Interviewer: An isoleucine on one of the target's helices lies at the heart of this site, where the nanobody's CDR2 and CDR3 loops meet. The target is a MoaD/ThiS family protein from Pseudomonadota.

The target sequence is: MAHIELPSQLSSLVPAQTCFEITASNLKEVFEQIDEIAPMVRSQIFDSTGAIRQFVGLFLDEHQIHEIGHGMQPVRENSRVVIMMAVAGG

The starting nanobody is: QVQLQESGGGLVQAGGSLRLSCAASGNSISNYGAGWYRQAPGKEREFVASIGRGGALVYADSVKGRFTISRDNAKNTVYLQMNSLKPEDTAVYYCAVTRKKDLLRESAYDYWGQGTQVTVSS

In silico complex, binder last:
């Protein structure tokens, strides 16, 4: 299963130190599964146009995804999807 | 209407294993998300694990790698396999199910079991 890591800044939506494991073939399916788990998380990551929000980093297997597009980036059995939120100053 | 009954709790030594079962009746739970919560004396009830209708798995970090949630829709049953048990896992364990797209908030869960006691001795 793919492993999903959310930033601690989202602790009001997701209990702190919560780990997600999902079955998905691409990033589109990853976020569809996250909608089933915690429906308010998507809006913290993407704006209304579907672009990744300022100060949000999306990483797939340690490579930053700058634009998700249609979400067809492949996700493998042990892939890690990491969402990070930058803090001011750095 | 769904009725839930947990079983499989008991006394076990630290490092041991238990398997909890949560049998559902009254309706099929195949279209429900399911979760396990636990409550130790003097503490608030806390999230342990949940499983989505599509098979997504969520774990509290304190149980990750030791506990496995699963379900068998044909038997209308949810399981919690608990390995490498620690004294801090001692609690009443509750099964719950929800039709909502929220597997994490206690208030999202519509039906709850009575709970089963797990006691881990050191």
């Amino acid at each position: 299963m793919a492993h999903i890591e959310l930033p601690s800044q989202l602790s009001s939506l997701v209990p702190a130190q919560t780990c997600f494991e999902i079955t998905a073939s691409n990033l589109k399916e990853v976020f569809e599964q996250i909608d089933e788990i915690a429906p308010m998380v998507r809006s913290q990551i993407f704006d209304s146009t579907g672009a990744i929000r300022q100060f949000v980093g999306l990483f797939l297997d340690e490579h930053q995804i700058h634009e998700i597009g249609h979400g067809m980036q492949p996700v493998r059995e042990n892939s890690r999807v990491v969402i990070m939120m930058a803090v001011a100053g750095g | 209407q769904v009725q839930l009954q947990e079983s499989g709790g008991g006394l076990v030594q630290a490092g041991g294993s238990l398997r909890l079962s949560c049998a559902a009746s009254g309706n099929s739970i195949s279209n429900y998300g399911a979760g396990w919560y636990r409550q130790a004396p003097g503490k608030e009830r806390e999230f342990v694990a949940s499983i989505g209708r599509g098979g997504a798995l969520v774990y509290a970090d304190s149980v990750k790698g030791r506990f496995t949630i699963s379900r068998d829709n044909a038997k209308n049953t949810v399981y919690l396999q608990m390995n490498s048990l620690k004294p801090e896992d001692t609690a009443v364990y509750y099964c719950a199910v929800t039709r909502k797209k929220d597997l994490l908030r206690e208030s999202a869960y519509d039906y709850w079991g009575q709970g089963t006691q797990v006691t881990v001795s050191s």

How do they fit together?

Designer: All the structures and binding outcomes here come from computation, not measurement. Numbering runs sequentially along each chain, without an antibody scheme.

That isoleucine is the target's I37, touched by binder residues A56, V58, L103 and L104. Next to it, target E36 forms salt bridges with the binder's R53 and K101. CDR2 also runs along a target strand, making backbone hydrogen bonds with its C19 and E21.

Interviewer: Binder V58, in CDR2, rests against target F20 and I37. What does V58H do?

Designer: The design is far less likely to bind, by the model, and has no reliable placement on the target. Histidine is probably too large and polar for this hydrophobic spot.

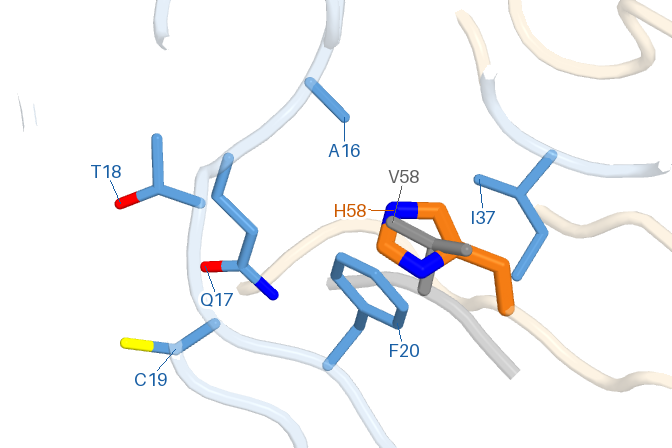
V58H near target F20 and I37, with the old side chain in gray, the new one in orange and target residues in blue. Each close-up shows one of several predicted models, with close polar atoms joined by dashes; the text goes by what most predictions agree on, which may be fewer bonds.

Interviewer: Its neighbor L57 touches target M1 and E21 and shares a backbone hydrogen bond with E21. What about L57P?

Designer: It underperforms badly in silico, with no convincing bound arrangement. Proline lacks an amide hydrogen and restricts the backbone, so it likely disrupts the pairing with the target strand.

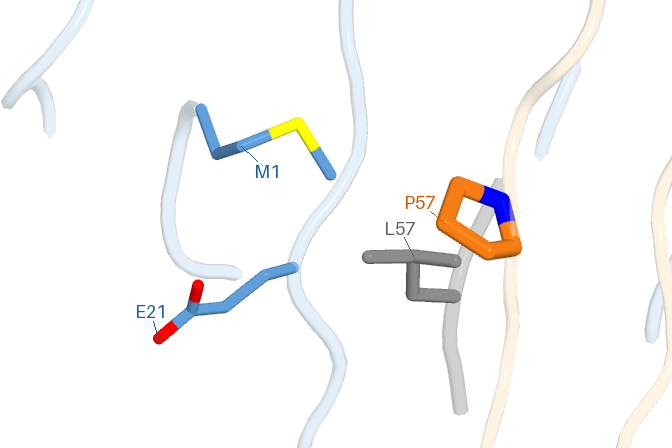
L57P beside target M1 and E21.

Interviewer: And L57I, replacing that same leucine?

Designer: Predicted binding is about unchanged, so leucine stays. Isoleucine keeps the M1 contact and the backbone bond, though packing against E21 and the binder's K101 salt bridge drop out. Backbone pairing seems to matter more here than exact side-chain shape.

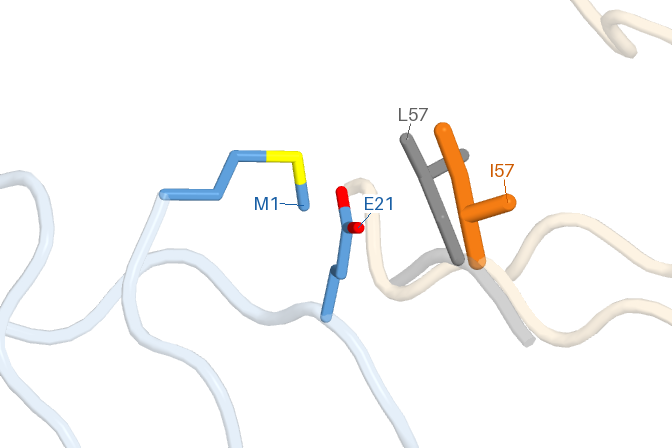
L57I beside target M1 and E21.

Interviewer: In CDR3, D102 grazes target E36, I37 and P39, while L103 lies against I37 and bonds to its backbone. How does D102E/L103F fare?

Designer: Far worse in silico, and no dependable complex emerges. The phenyl ring may be too bulky beside I37, but this design cannot separate the two substitutions.

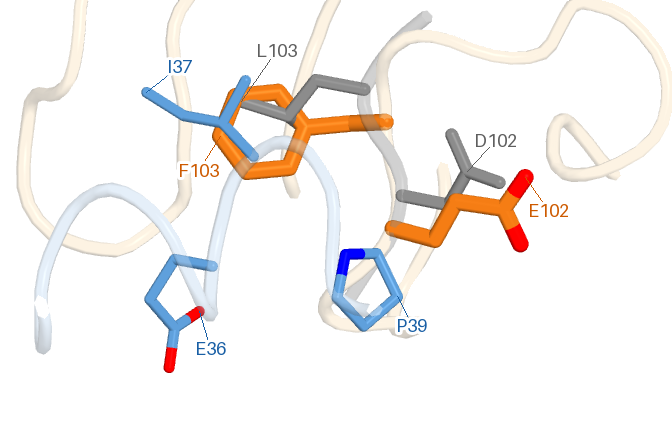
D102E/L103F laid onto the earlier design's pose, with target E36, I37 and P39.

Interviewer: Binder L104 sits among target V14, P15, F20 and I37. What happens with L104E?

Designer: By the model, binding becomes much less likely, and the nanobody's position is uncertain. Burying a carboxylate among those nonpolar side chains would cost it its water with little in return, which is the probable reason.

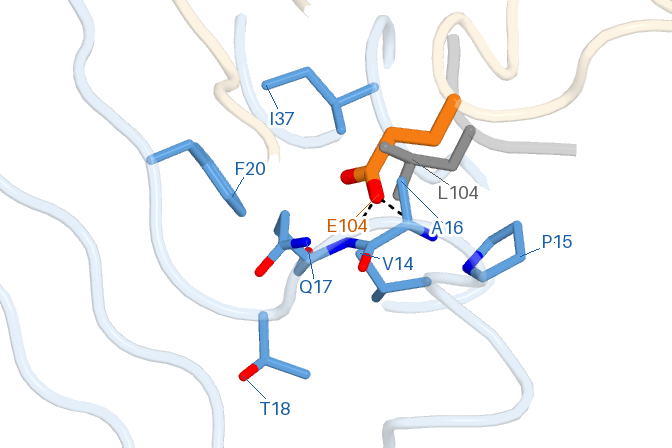
L104E among target V14, P15, F20 and I37.

Interviewer: K101R/D102E changes the binder lysine that contacts and salt-bridges target E36, along with the lightly touching aspartate. What follows?

Designer: It ties with the starting design in silico and is not kept. R101 makes the same contacts as lysine, and E102 still only skims the target. Both charges are preserved, which may be why so little changes.

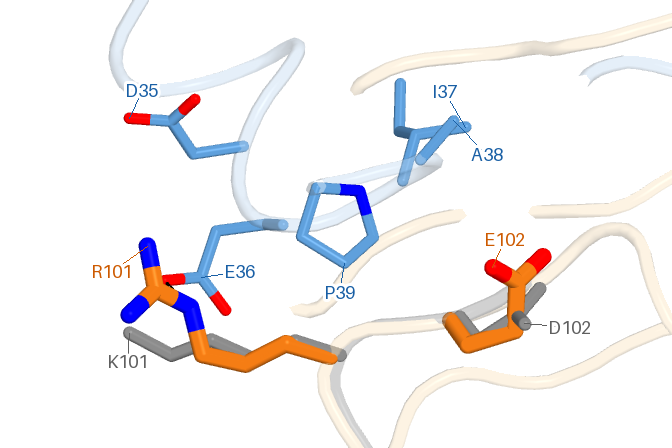
K101R/D102E near target E36, I37 and P39.

Interviewer: Binder Y59 pairs its backbone with target C19. What about Y59M/L104E, which also replaces the leucine beside target V14 and F20?

Designer: This design underperforms heavily in silico, with no trustworthy placement. L104E does that alone, so we learn little about methionine at 59.

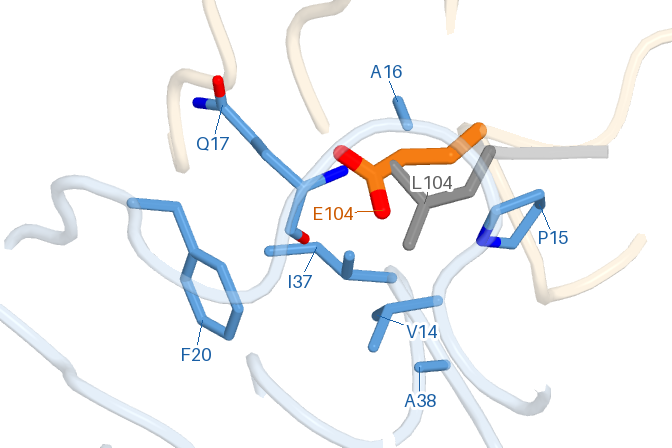
L104E, from Y59M/L104E, near target V14, P15, F20 and I37.

Interviewer: G54, in CDR2, has no consistent contact with the target. What does G54R do?

Designer: It is more likely to bind, by the model, and becomes the best design so far. R54 forms a salt bridge with target E36, while binder K101 loses its own. A long, positive side chain plausibly suits this acidic helix, which glycine has no side chain to reach.

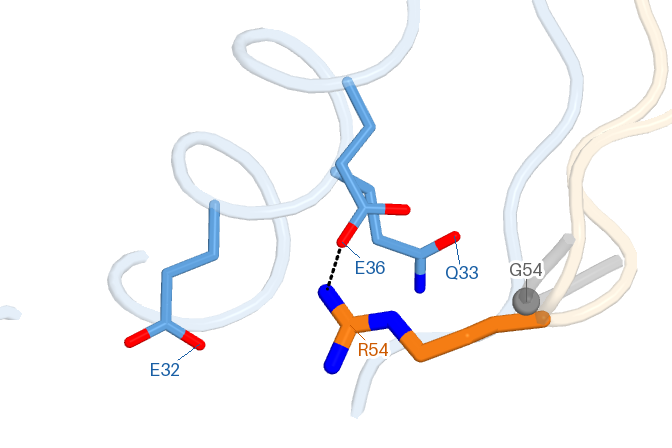
G54R near target E32, Q33 and E36.

Interviewer: With R54 carried forward, what does V58A do where the valine meets target F20 and I37?

Designer: It comes out about level in silico, so valine stays for now. Alanine still touches both residues. Binder L104 gains contacts with target T18 and A38, while the binder's framework D61 loses its backbone bond to target Q17. A smaller nonpolar side chain appears sufficient.

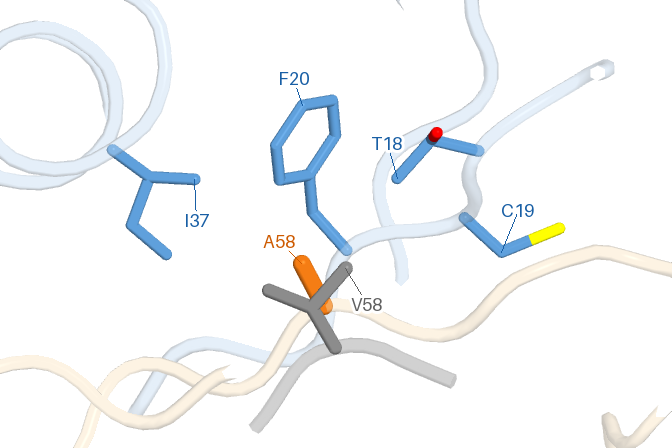
V58A beside target F20 and I37.

Interviewer: Binder A56 leans on target I37. How does A56L compare?

Designer: It is far less likely to bind than the best design so far, by the model, and finds no clear docking position. There is probably too little room for leucine between the target's strand and helix.

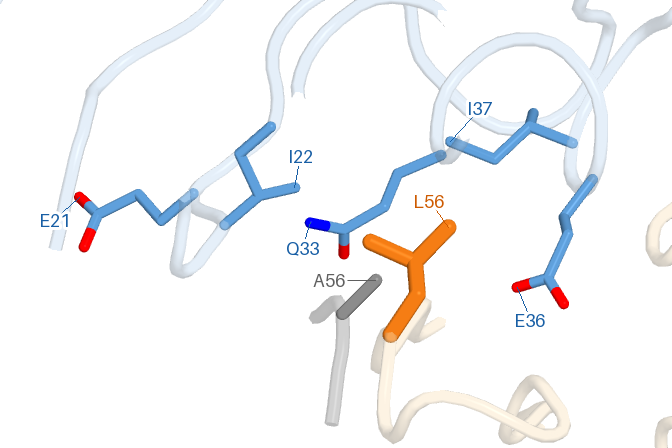
A56L near target I22, Q33 and I37.

Interviewer: A56I/Y59L replaces that alanine and the tyrosine whose backbone pairs with target C19. What is the result?

Designer: It underperforms severely in silico, without a credible complex. Crowding at 56 would agree with A56L, although Y59L may contribute.

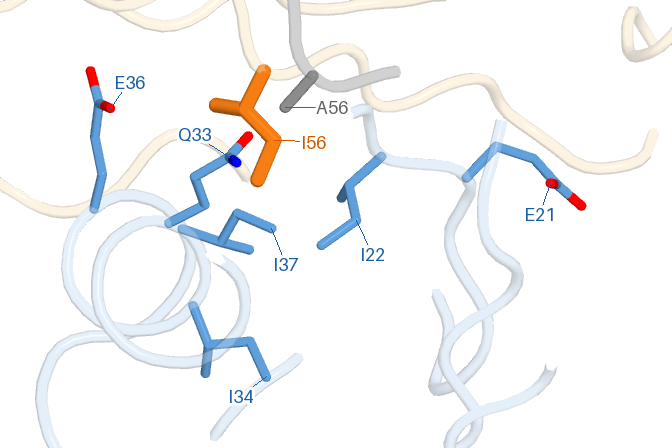
A56I near target I22, Q33 and I37.

Interviewer: In the best design so far, D102 bonds backbone to backbone with target E36 and rests against P39. What about D102T?

Designer: Binding is less likely, by the model. Threonine keeps the backbone bond but loses P39. Farther away, binder Y59 loses its bond to target C19 and binder D61 leaves target Q17, which V58 now touches. A branched side chain may shift the loop and, with it, the whole nanobody.

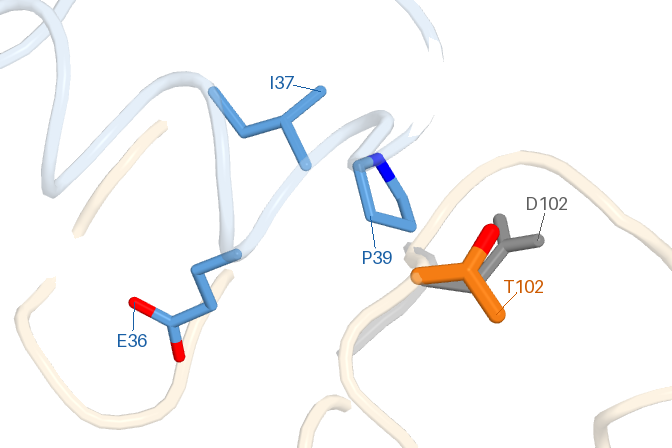
D102T beside target E36, I37 and P39.

Interviewer: And Y59D/D102E, changing that aspartate together with the tyrosine paired with target C19?

Designer: There is no real change in silico, and neither is kept. E102 retains the E36 bond and P39 contact. D59 bonds to target Q17 instead of C19, and V58 also touches Q17. Framework residues D61 and K64 lose their hold on Q17 and C19, respectively, suggesting that this edge can rearrange at little cost.

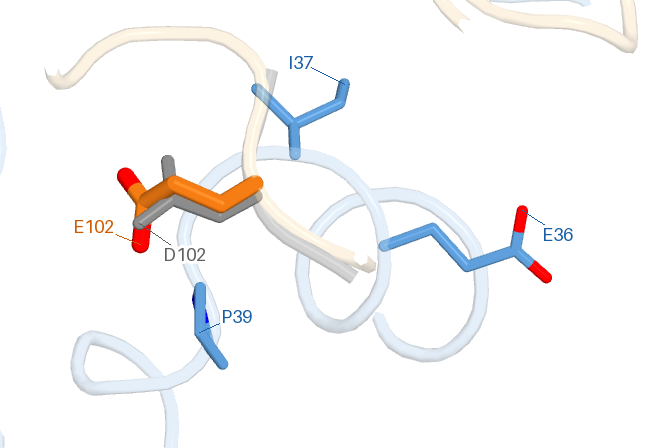
D102E beside target E36, I37 and P39.

Interviewer: V58A/Y59H alters the valine against target F20 and I37 and, again, the tyrosine paired with C19. How does it do?

Designer: It outperforms the best design so far in silico, and both substitutions join G54R. A58 and H59 keep the old contacts. Binder R53 gains packing and a backbone hydrogen bond with target E36, while R54 trades its salt bridge for contact with target Q33. Since V58A alone is neutral, H59 or the combination seems responsible, but their own contacts do not explain the gain.

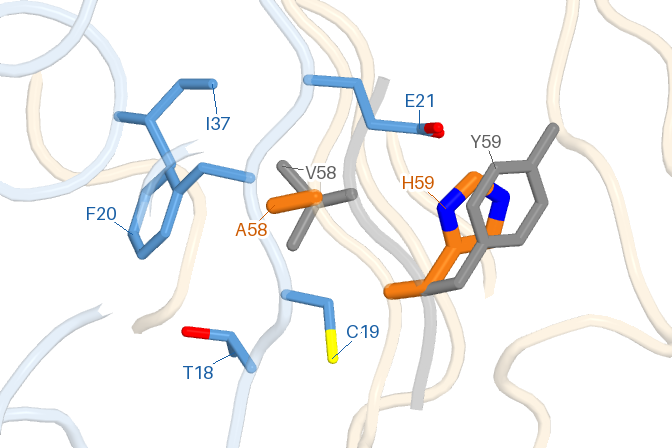
V58A/Y59H near target C19, F20 and I37.

Interviewer: Binder A56 now touches target I22, Q33 and I37, and H59 pairs with C19. What does A56G/H59Y give?

Designer: It is about as likely to bind, by the model, so A56 and H59 remain. G56 makes a backbone hydrogen bond to Q33, Y59 touches target E21 instead of pairing with C19, and A58 loses I37. The gains may offset the losses.

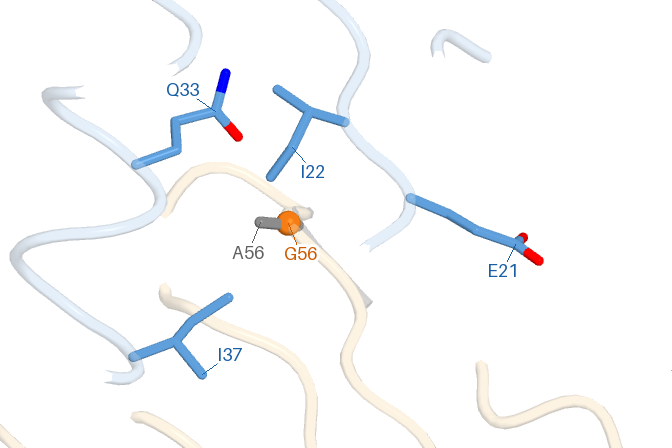
A56G near target E21, I22, Q33 and I37.

Interviewer: Binder G52 only brushes target E36. What happens with G52K?

Designer: The design falls far behind in silico and has no well-defined bound position. Lysine's charge should suit the acidic helix, so the likelier problem is bulk or a distorted CDR2 loop.

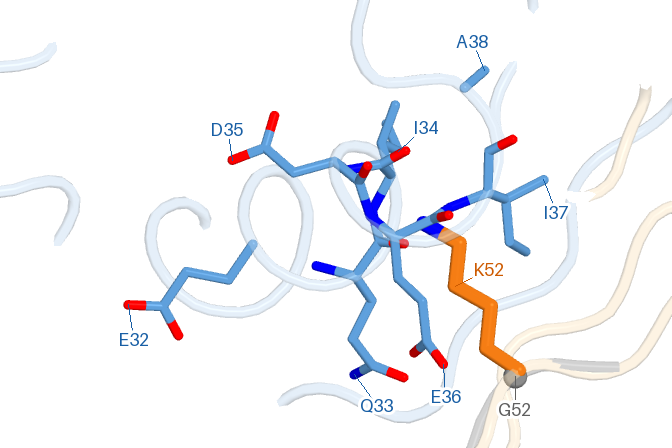
G52K laid onto the earlier design's pose, near target Q33, E36 and I37.

Interviewer: S30K/G52S changes that glycine and a CDR1 serine with no lasting target contact. How does it compare?

Designer: This one is more likely to bind, by the model, and both substitutions are carried forward. K30 makes no steady contact either, and S52 only brushes E36. Binder R54 moves from Q33 to lie against E36 and regain its salt bridge, while R53 loses its packing and backbone bond there. The benefit may be indirect, through loop shape or overall charge, and neither substitution can be credited alone.

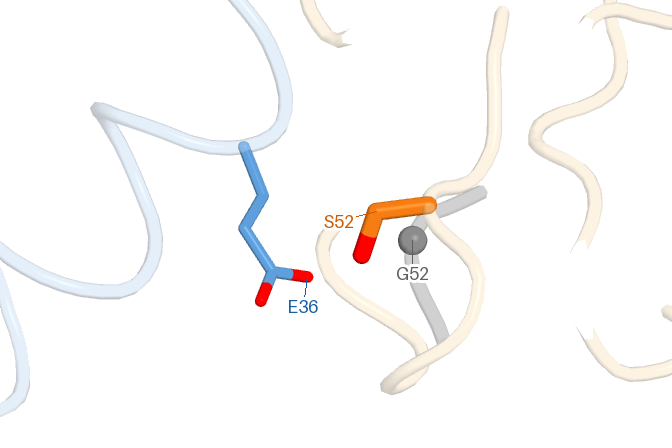
G52S beside target E36.

Interviewer: Binder S50 grazes target I37, and A56 now only skims E21, I22, Q33 and I37. What about S50N/A56G?

Designer: It underperforms by a wide margin in silico. Both new residues still touch only lightly, binder L57 loses its packing against E21, and R54 gains contact with Q33. These small shifts do not explain the drop. A56G is tolerated alongside H59Y, so suspicion falls on N50, though the background differs.

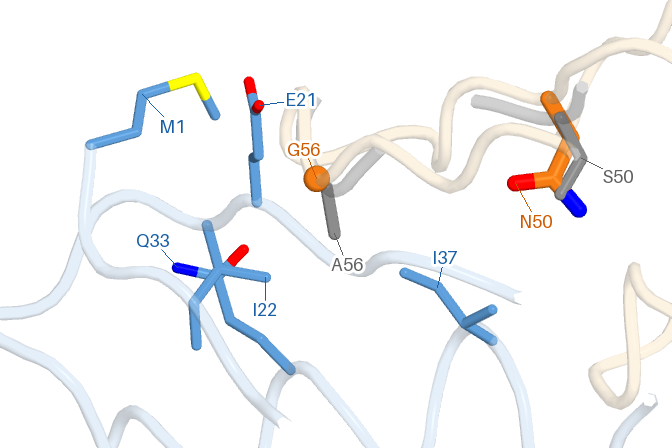
S50N/A56G near target E21, I22, Q33 and I37.

Interviewer: S50Y/R105K replaces the same serine and a CDR3 arginine that hydrogen-bonds to the backbone of target L13. What does that do?

Designer: By the model, it is much less likely to bind. Y50 presses against I37 and binder D102 gains a backbone bond with E36, but K105 has no stable contact. L57 also loses packing against E21, as does K64 against C19. Tyrosine may wedge the surfaces apart, lysine may fail to replace arginine's bond, or both.

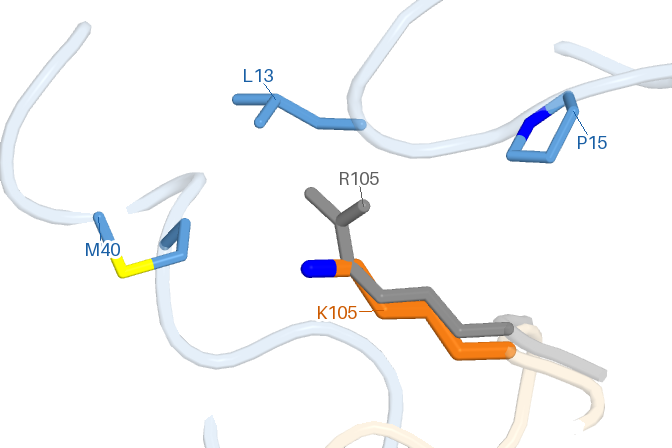
R105K near target L13, P15 and M40.

Interviewer: Which design is best overall?

Designer: The one carrying S30K/G52S/G54R/V58A/Y59H. It far outperforms the starting nanobody in silico, with moderate confidence in its predicted interface.

Its sequence is: QVQLQESGGGLVQAGGSLRLSCAASGNSIKNYGAGWYRQAPGKEREFVASISRRGALAHADSVKGRFTISRDNAKNTVYLQMNSLKPEDTAVYYCAVTRKKDLLRESAYDYWGQGTQVTVSS

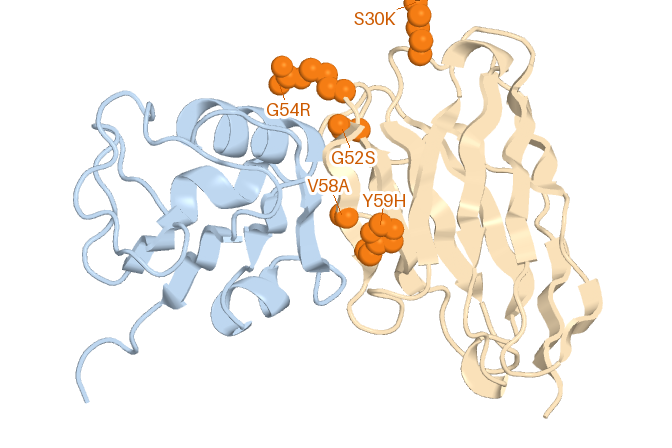
The whole final complex, with the target in pale blue, the binder in pale orange and side chains that differ from the start as orange spheres.

Interviewer: So what does this target want from a binder?

Designer: The predictions favor nonpolar cover for the target's I37, F20 and V14, supplied by alanine or valine at binder position 58 and leucines at 103 and 104. They also favor backbone pairing, from L103 to target I37 and from leucine or isoleucine at 57 to target E21.

Around that core, arginines at binder positions 53 and 54 meet target E36, and lysine or arginine suits 101. Aspartate or glutamate at 102 lies against target P39, R105 reaches the backbone of target L13, and K64 touches target C19. H59 is favored together with A58, and S52 together with K30.

The predictions argue for keeping binder positions 52 and 56 small, and probably 50 too. They disfavor proline at 57, histidine at 58, threonine at 102, a negative charge at 104 and possibly an aromatic ring at 103. Added positive charge appears useful where it has room to reach the acidic helix, as at 54, but lysine at 52 is best avoided.